# Side-chain replacements in a minibinder for an Ignicoccus riboflavin kinase

The target was riboflavin kinase from Ignicoccus, or possibly one domain of it, an enzyme that phosphorylates riboflavin. The site comprised a hydrophobic patch, bordered by charged residues, and the neighbouring N-terminal region. The binder was a helical protein of 94 residues. Nothing was measured in the laboratory: all structures were predicted, and each effect was judged from the computed interface.

Target sequence: MLAALYYVLKGDPYKALKEDLESLKKAKLLTEDLRITEKGMELIQQLISKPISLKGKVVSGDGEGRYYLSLEGYRRQVREKLGFDPFPGTLNVLLDPTSTEKKSTLMFKRPIILKGFTENGKRYGEVLAFPARVSGVEAALVIPLKTHHPPEIIELISPVELRKALKLKDGDEVEVLVY

Starting binder: GLSDEEIEEKLDALEALLYAAKMAIVISGDKSAEKLFKKYAKEYMMLKEGITEEEYDNLSEEEKEEFLEYLEDRLDDGEENEEKLEKLAEKYFQ

Folding the sequences together gives this model.
């Protein structure tokens, strides 16, 4: 479902769509009239349900995560939609190049939406969330729609302070599983 | 002209595509997605305001940027836009 839109969005829609569609037809993932085959549906379901393993190194943020997670508008939605009360702070991870490219496959997953809201006279934007685990500890990968981070930087929230729980410091390697 | 229902249906489709482009921008950092976002935003404005491509192209860069900021704020309803994307994909992949 999102796969076709993803191919349309990655390049020249006409040319990229045509080439990708021919490849998908040759692989028997689409019919000649562009209907998804049983094989294509199985592949899409595997991409949607299979966790994505991302590897990177812990880096310092600028403290913005603490501020945003102090806002009741985000905290309430994390409780209701992700099922935990977040520690006020994020773990920032600089992904290796392979993991940065793998992260793009999150387009096939359905994000949990933290809706934008107004609090104390200020408008705060939508945040995409994906359930995650950081070395086995419950977490979520969060991507604000108005993010200024480059694609290789990811932010993680958790019911616990991940640095303390996992004894992490800048430069340490971590594995993040995103569902 | 075109019926109000036909215009609204096209605007709904463009909003879903704009949201998908924005998601691709923030997830992957793909510069192609930024280009597509601007393309769909132009089509959206032309249809919504009833203006020609020439009239749109004659807008100042400041006016175009103001419009892009308006659209980005409007896309703040991800659950609605996800539903629109699913409906679009069902039509495409049936």
């Amino acid at each position: 479902m999102l796969a076709a839109l993803y191919y349309v969005l990655k390049g020249d829609p006409y040319k990229a769509l045509k080439e990708d569609l021919e490849s998908l037809k040759k692989a028997k993932l689409l019919t000649e009239d562009l209907r998804i085959t049983e094989k294509g549906m199985e592949l899409i379901q595997q991409l949607i349900s299979k966790p994505i393993s991302l590897k990177g190194k812990v880096v310092s943020g600028d403290g913005e995560g603490r501020y945003y997670l102090s806002l009741e508008g985000y905290r309430r939605q994390v409780r209701e939609k992700l099922g935990f009360d977040p520690f006020p702070g994020t773990l920032n991870v600089l992904l290796d190049p392979t993991s940065t490219e793998k992260k793009s496959t999150l387009m096939f997953k359905r994000p949990i939406i933290l809706k934008g809201f107004t609090e104390n006279g200020k408008r705060y934007g939508e945040v995409l969330a994906f359930p995650a685990r950081v070395s086995g500890v419950e977490a979520a990968l969060v991507i604000p729609l108005k993010t200024h981070h480059p694609p290789e930087i990811i932010e993680l929230i958790s019911p616990v302070e991940l640095r303390k729980a996992l004894k992490l410091k800048d430069g340490d390697e971590v594995e993040v599983l995103v569902y | 002209g075109l019926s109000d229902e036909e215009i609204e249906e096209k605007l709904d489709a463009l909003e879903a595509l704009l949201y998908a482009a924005k998601m691709a921008i923030v997830i992957s950092g793909d510069k192609s997605a930024e280009k597509l976002f601007k393309k769909y935003a132009k089509e959206y404005m032309m249809l919504k305001e009833g203006i020609t491509e020439e009239e749109y192209d004659n807008l100042s860069e400041e006016e175009k940027e103001e419009f892009l900021e308006y659209l980005e704020d409007r896309l703040d309803d991800g659950e609605e836009n996800e539903e629109k994307l699913e409906k679009l994909a069902e039509k495409y992949f049936q």

Every replacement was made in the binder, on the running best of the time.

## Helix 5 and the target's charged border

Round 1 made E82M in helix 5, where glutamate had only grazed target Arg110 and Pro111. The modelled interaction got stronger, and the variant became the running best. In a shifted pose, methionine packed against target Met1 and Arg110, suggesting that a flexible nonpolar chain suited this spot better than an acid that formed no salt bridge.

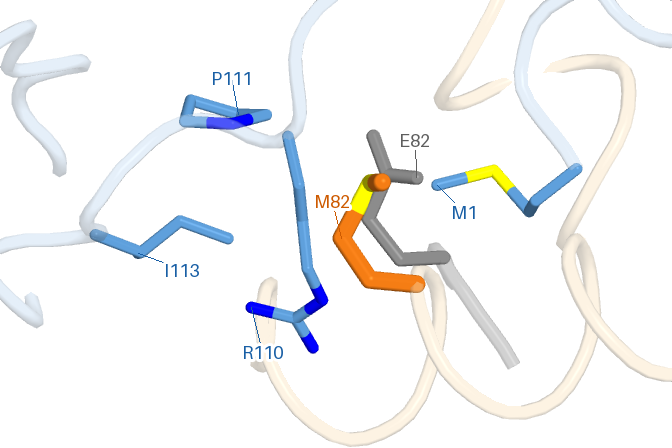
E82M near target Met1, Arg110, Pro111 and Ile113, with the old side chain gray, the new one orange and target residues blue. These views use one predicted model apiece and draw its polar contacts as dashes; the description keeps to bonds found in a majority of the models.

Round 2 combined Y40F, D76H and E86D. Tyr40 had hydrogen-bonded to the backbone of target Val8, Asp76 had paired with Arg123 while lying near the like-charged Glu126, and Glu86 had contacted Met1 and paired with Arg110. The variant outperformed the running best in silico, and all three replacements were carried forward. As the pose moved, Phe40 packed on target Tyr7 and Lys15, His76 barely reached Glu126, and Asp86 formed salt bridges with both Lys10 and Arg110. The added packing, the second bridge or reduced repulsion could each have contributed.

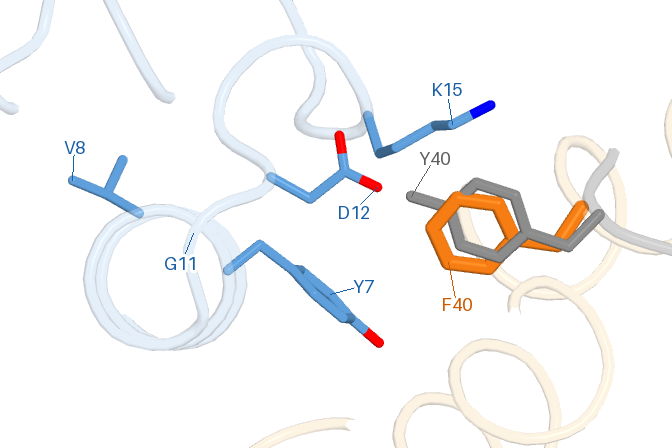
Y40F with target Tyr7, Val8, Gly11, Asp12 and Lys15.

## Helices 1 and 2 along the hydrophobic patch

Round 3 introduced Y19F, V26I and S32E. Tyr19 had hydrogen-bonded to target Glu126 and packed on it and Leu145; Val26 had rested against Ile143, Leu145 and Thr147; Ser32 had hydrogen-bonded to Asp20. Predicted binding became far weaker. The pose shifted, Phe19 retained only Leu145, Ile26 added Leu128, and Glu32 merely brushed Lys15. Losing two hydrogen bonds to target acids plausibly outweighed the extra packing.

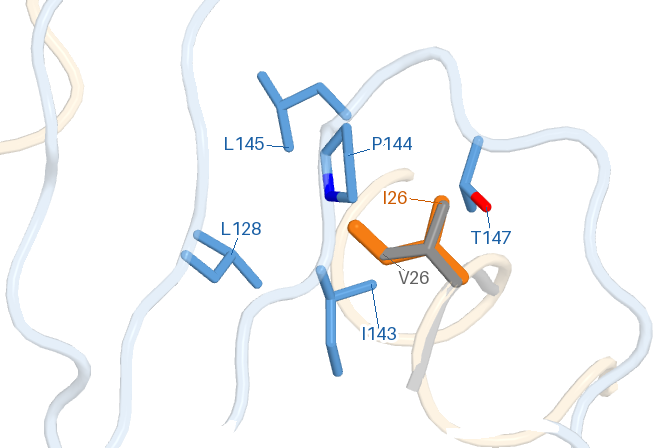
V26I among target Leu128, Ile143, Pro144, Leu145 and Thr147.

Round 4 tested L14G, removing a helix 1 side chain that scarcely met target Lys15. The modelled interaction was essentially unchanged, and the running best was retained. Glycine made no steady contact, so the leucine probably contributed little to the interface.

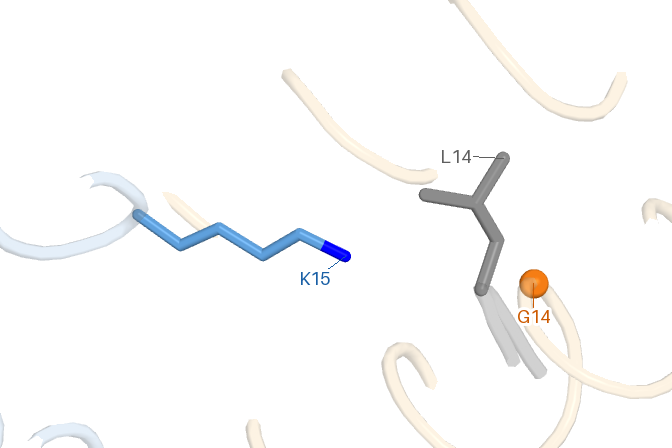
L14G beside target Lys15.

Round 5 brought together M23L, K39N and D86E. Met23 had packed on target Pro111 and Leu128, Lys39 had lain against Lys15 and hydrogen-bonded to its backbone, and Asp86 had bridged Lys10 and Arg110. The combination was expected to hurt greatly. In the altered pose, Leu23 kept only Leu128, Asn39 had no lasting partner, and Glu86 paired with Arg110 alone. All three positions lost contacts, so the cost may have been shared.

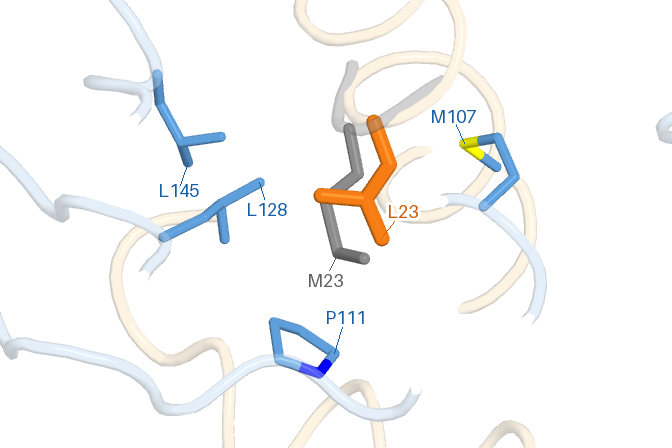
M23L with target Met107, Pro111, Leu128 and Leu145.

## The meeting of helices 1 and 5 with the target

Round 6 made M23R, G78M and M82E. Met23 had sat on target Pro111 and Leu128, the Gly78 backbone had hydrogen-bonded to Glu126, and Met82 had packed on Arg110. This variant underperformed severely in silico. No pose could be predicted with confidence, leaving the cause uncertain, although placing arginine's charge against a hydrophobic patch was a plausible liability.

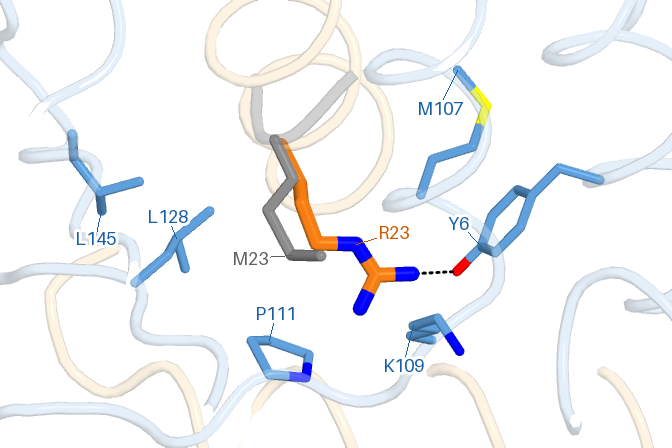
M23R with target Tyr6, Met107, Lys109, Pro111, Leu128 and Leu145.

In round 7, L85G removed a helix 5 leucine that had packed on target Lys10. The modelled interaction got weaker. Glycine held no steady contact, and binder Tyr19, Phe40 and Glu79 each lost one elsewhere. Leucine likely helped by covering the lysine's hydrocarbon stem, and glycine may also have loosened the helix.

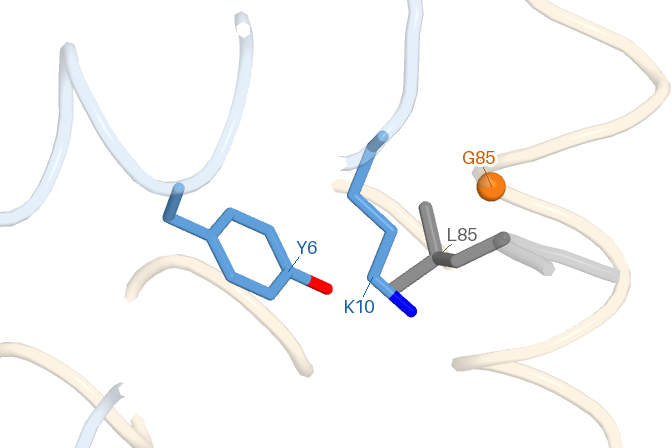
L85G next to target Tyr6 and Lys10.

Round 8 combined L17V, E79W and M82K. Leu17 had packed on target Tyr7, Glu79 had paired with Lys81 and touched Ile113, and Met82 had lain along Arg110. Computed binding deteriorated sharply. With no reliable pose, explanations remained tentative: lysine might have been repelled by target Arg110, or tryptophan might have been too bulky.

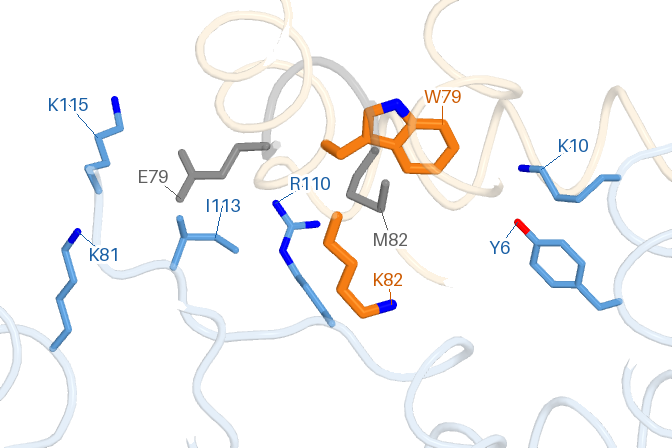
E79W and M82K with target Tyr6, Lys10, Lys81, Arg110, Ile113 and Lys115.

## Helix 1 around target Leu145 and Glu126

Round 9 joined Y19F with V26E and E43R. Tyr19 had engaged target Glu126 and Leu145, Val26 had contacted Ile143, Leu145 and Thr147, and Glu43 had formed a salt bridge with Lys15. The variant fell far behind the running best in silico. The binder shifted, Phe19 and Glu26 each touched only Leu145, and Arg43 hardly reached Asp12. An acid probably suited the largely nonpolar surface poorly, though the lost hydrogen bond and salt bridge could also have mattered.

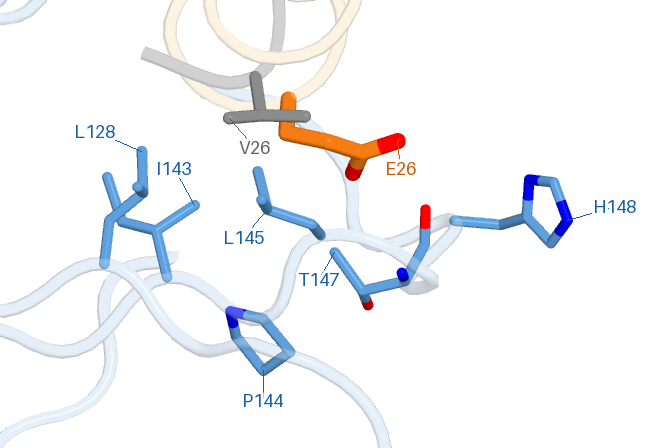
V26E with target Leu128, Ile143, Pro144, Leu145, Thr147 and His148.

Round 10 tested K22M, where lysine had packed on target Leu145. The replacement was expected to hurt. Methionine barely met that leucine, and binder Tyr19, Leu36 and Phe40 each lost a packing contact. Lysine's long stem evidently provided useful packing, but the contacts did not explain why methionine failed to reproduce it.

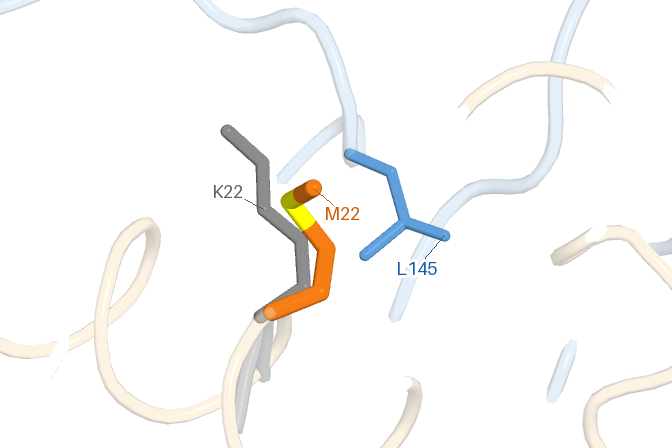
K22M beside target Leu145.

Round 11 made Y19Q alone, exchanging the tyrosine that hydrogen-bonded to target Glu126 and packed on it and Leu145. The modelled interaction got much weaker. No dependable pose emerged. Glutamine can donate a hydrogen bond but lacks a ring, while the earlier phenylalanine had the ring without the hydroxyl. The position therefore seemed to need both, although Y19F was never tested alone.

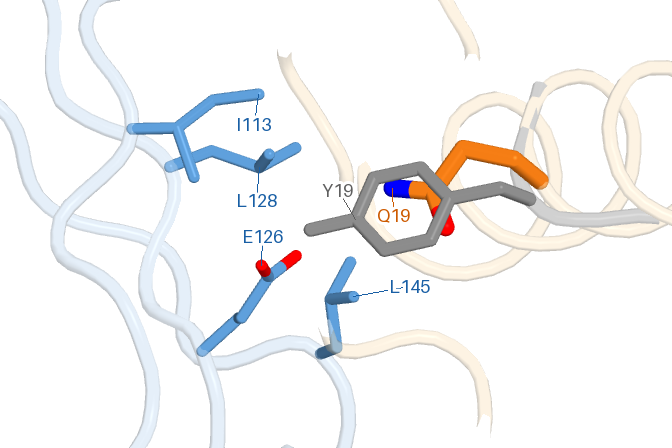
Y19Q with target Ile113, Glu126, Leu128 and Leu145.

## The target's N-terminal region

Round 12 introduced A24M, H76D and F93Y. Ala24 had only skimmed target Met107, His76 had made marginal contact with Glu126, and Phe93 had packed on Leu9. Together these were expected to help, and the variant became the running best. Met24 reached target Ala3, Tyr6, Tyr7 and Met107, and Tyr93 hydrogen-bonded to the Val8 backbone. The restored Asp76 lightly touched Arg123 and Glu126. Filling nonpolar space and adding a hydrogen bond were the likeliest benefits, but neither was isolated.

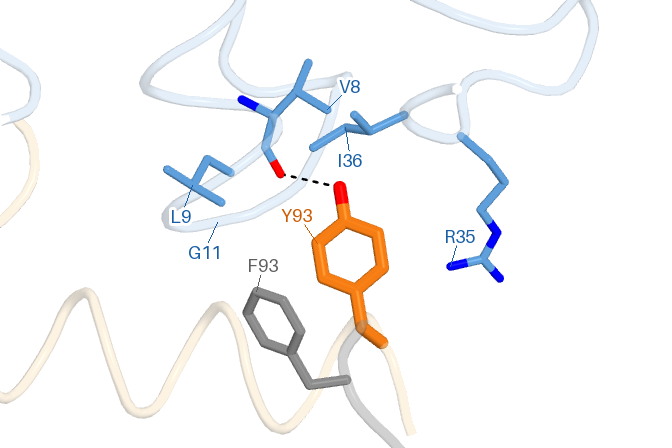
F93Y with target Val8, Leu9, Gly11, Arg35 and Ile36, the old binder superimposed on the new pose.

Round 13 made F40Y, A89E and Y93F. Phe40 had packed on target Tyr7 and Lys15, Ala89 had rested on Lys10, and Tyr93 had bonded to the Val8 backbone. Predicted binding dropped steeply. Tyr40 kept both contacts and Glu89 formed a salt bridge with Lys10, but Phe93 only grazed Val8 and Ile36. Binder Asp73 also lost its bridge to target Lys146, and Asp77 its backbone bond to Glu126. The new ion pair apparently could not offset these losses.

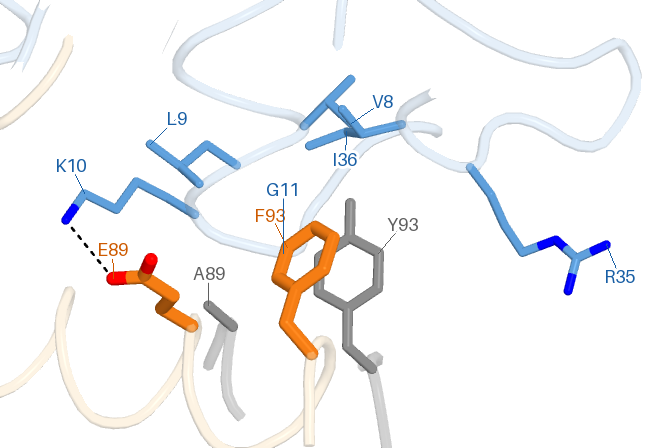
Y93F and A89E with target Val8, Leu9, Lys10, Gly11, Arg35 and Ile36.

Round 14 combined M24N, F40Y and D86E. Met24 had spanned target Ala3, Tyr6, Tyr7 and Met107, Phe40 had contacted Tyr7 and Lys15, and Asp86 had paired with Lys10 and Arg110. The variant underperformed in silico. Asn24 retained only Met107, Tyr40 only Lys15, and Glu86 only Arg110. Reduced packing on the target tyrosines and the missing Lys10 bridge were both credible causes.

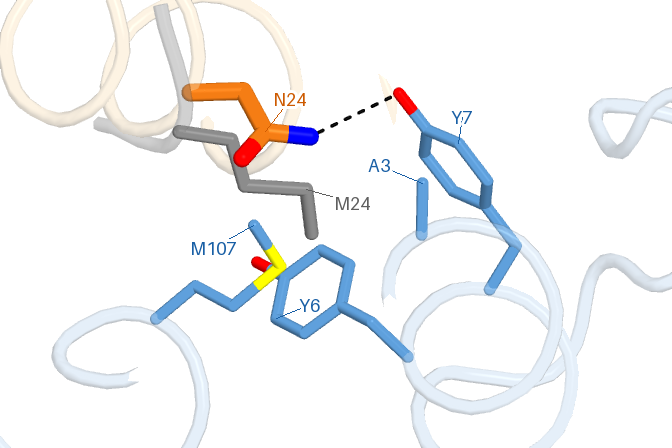
M24N with target Ala3, Tyr6, Tyr7 and Met107.

## Helix 2 and the loop before helix 5

Round 15 tested S32Q, where serine had hydrogen-bonded to target Asp20. Modelled binding stayed about level, and the replacement was not kept. Glutamine preserved that bond, added another to Glu19, and packed on Leu17 and Asp20. The contacts did not explain why these additions brought no gain.

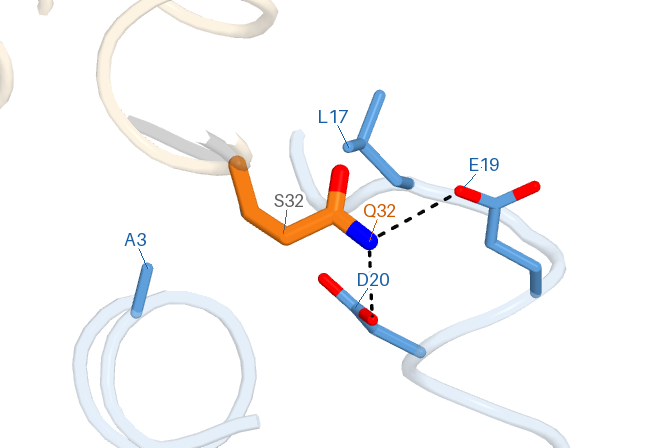
S32Q with target Ala3, Leu17, Glu19 and Asp20.

Round 16 made D77Y, E80D and D86S. The Asp77 backbone had hydrogen-bonded to target Glu126, Glu80 had no steady partner, and Asp86 had bridged Lys10 and Arg110. The modelled interaction weakened greatly. In a shifted pose, Tyr77 packed on target Ile113 and Leu145, while Asp80 and Ser86 made no stable contact. Binder Tyr19 lost its contacts with Ile113 and Leu145 and its bond to Glu126. The new tyrosine may have displaced it, compounding the loss of both salt bridges.

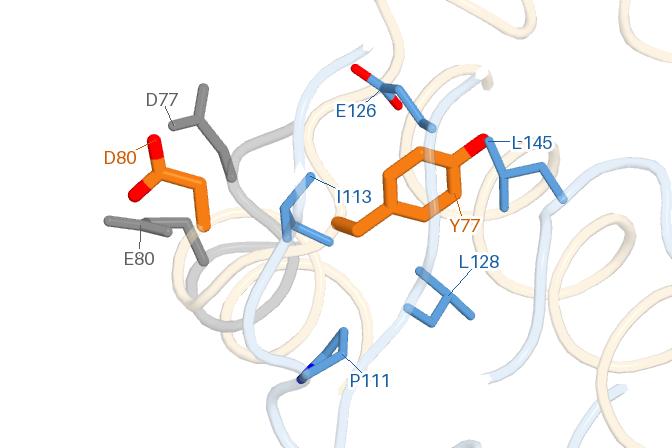
D77Y and E80D with target Pro111, Ile113, Glu126, Leu128 and Leu145, the old binder superimposed on the new pose.

## What the target asks of a binder

The best design overall came from round 12 and differed from the start by A24M, Y40F, E82M, E86D and F93Y. It far outperformed the starting binder in silico, with a confidently predicted interface.

Final binder: GLSDEEIEEKLDALEALLYAAKMMIVISGDKSAEKLFKKFAKEYMMLKEGITEEEYDNLSEEEKEEFLEYLEDRLDDGEENMEKLDKLAEKYYQ

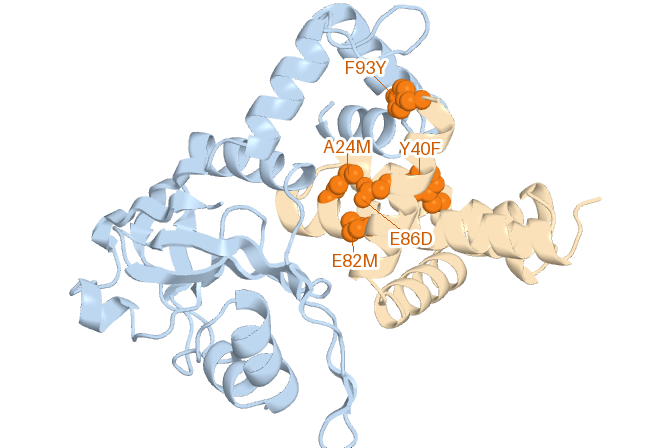
The final complex, with the target pale blue, the binder pale orange and side chains differing from the start as orange spheres.

The predictions favored a largely nonpolar face on binder helix 1: Met23 on target Pro111 and Leu128, Met24 reaching Tyr6 and Tyr7, Val26 on Ile143 and Leu145, and the unvaried Ile27 on Leu106 and Met107. Single replacements gave the firmest evidence, supporting tyrosine at binder position 19 beside target Glu126, lysine at 22 along Leu145, methionine at 82 on Arg110, and leucine at 85 on Lys10. Combined replacements suggested phenylalanine at 40 against target Tyr7, aspartate at 86 between Lys10 and Arg110, and tyrosine at 93 bonding to the Val8 backbone.

Binder positions 14 and 32 tolerated glycine and glutamine, respectively. The predictions disfavored removing the Tyr19 ring or the Leu85 side chain and, less certainly, placing charges at 23, 26 or 82 or a bulky ring at 77 or 79.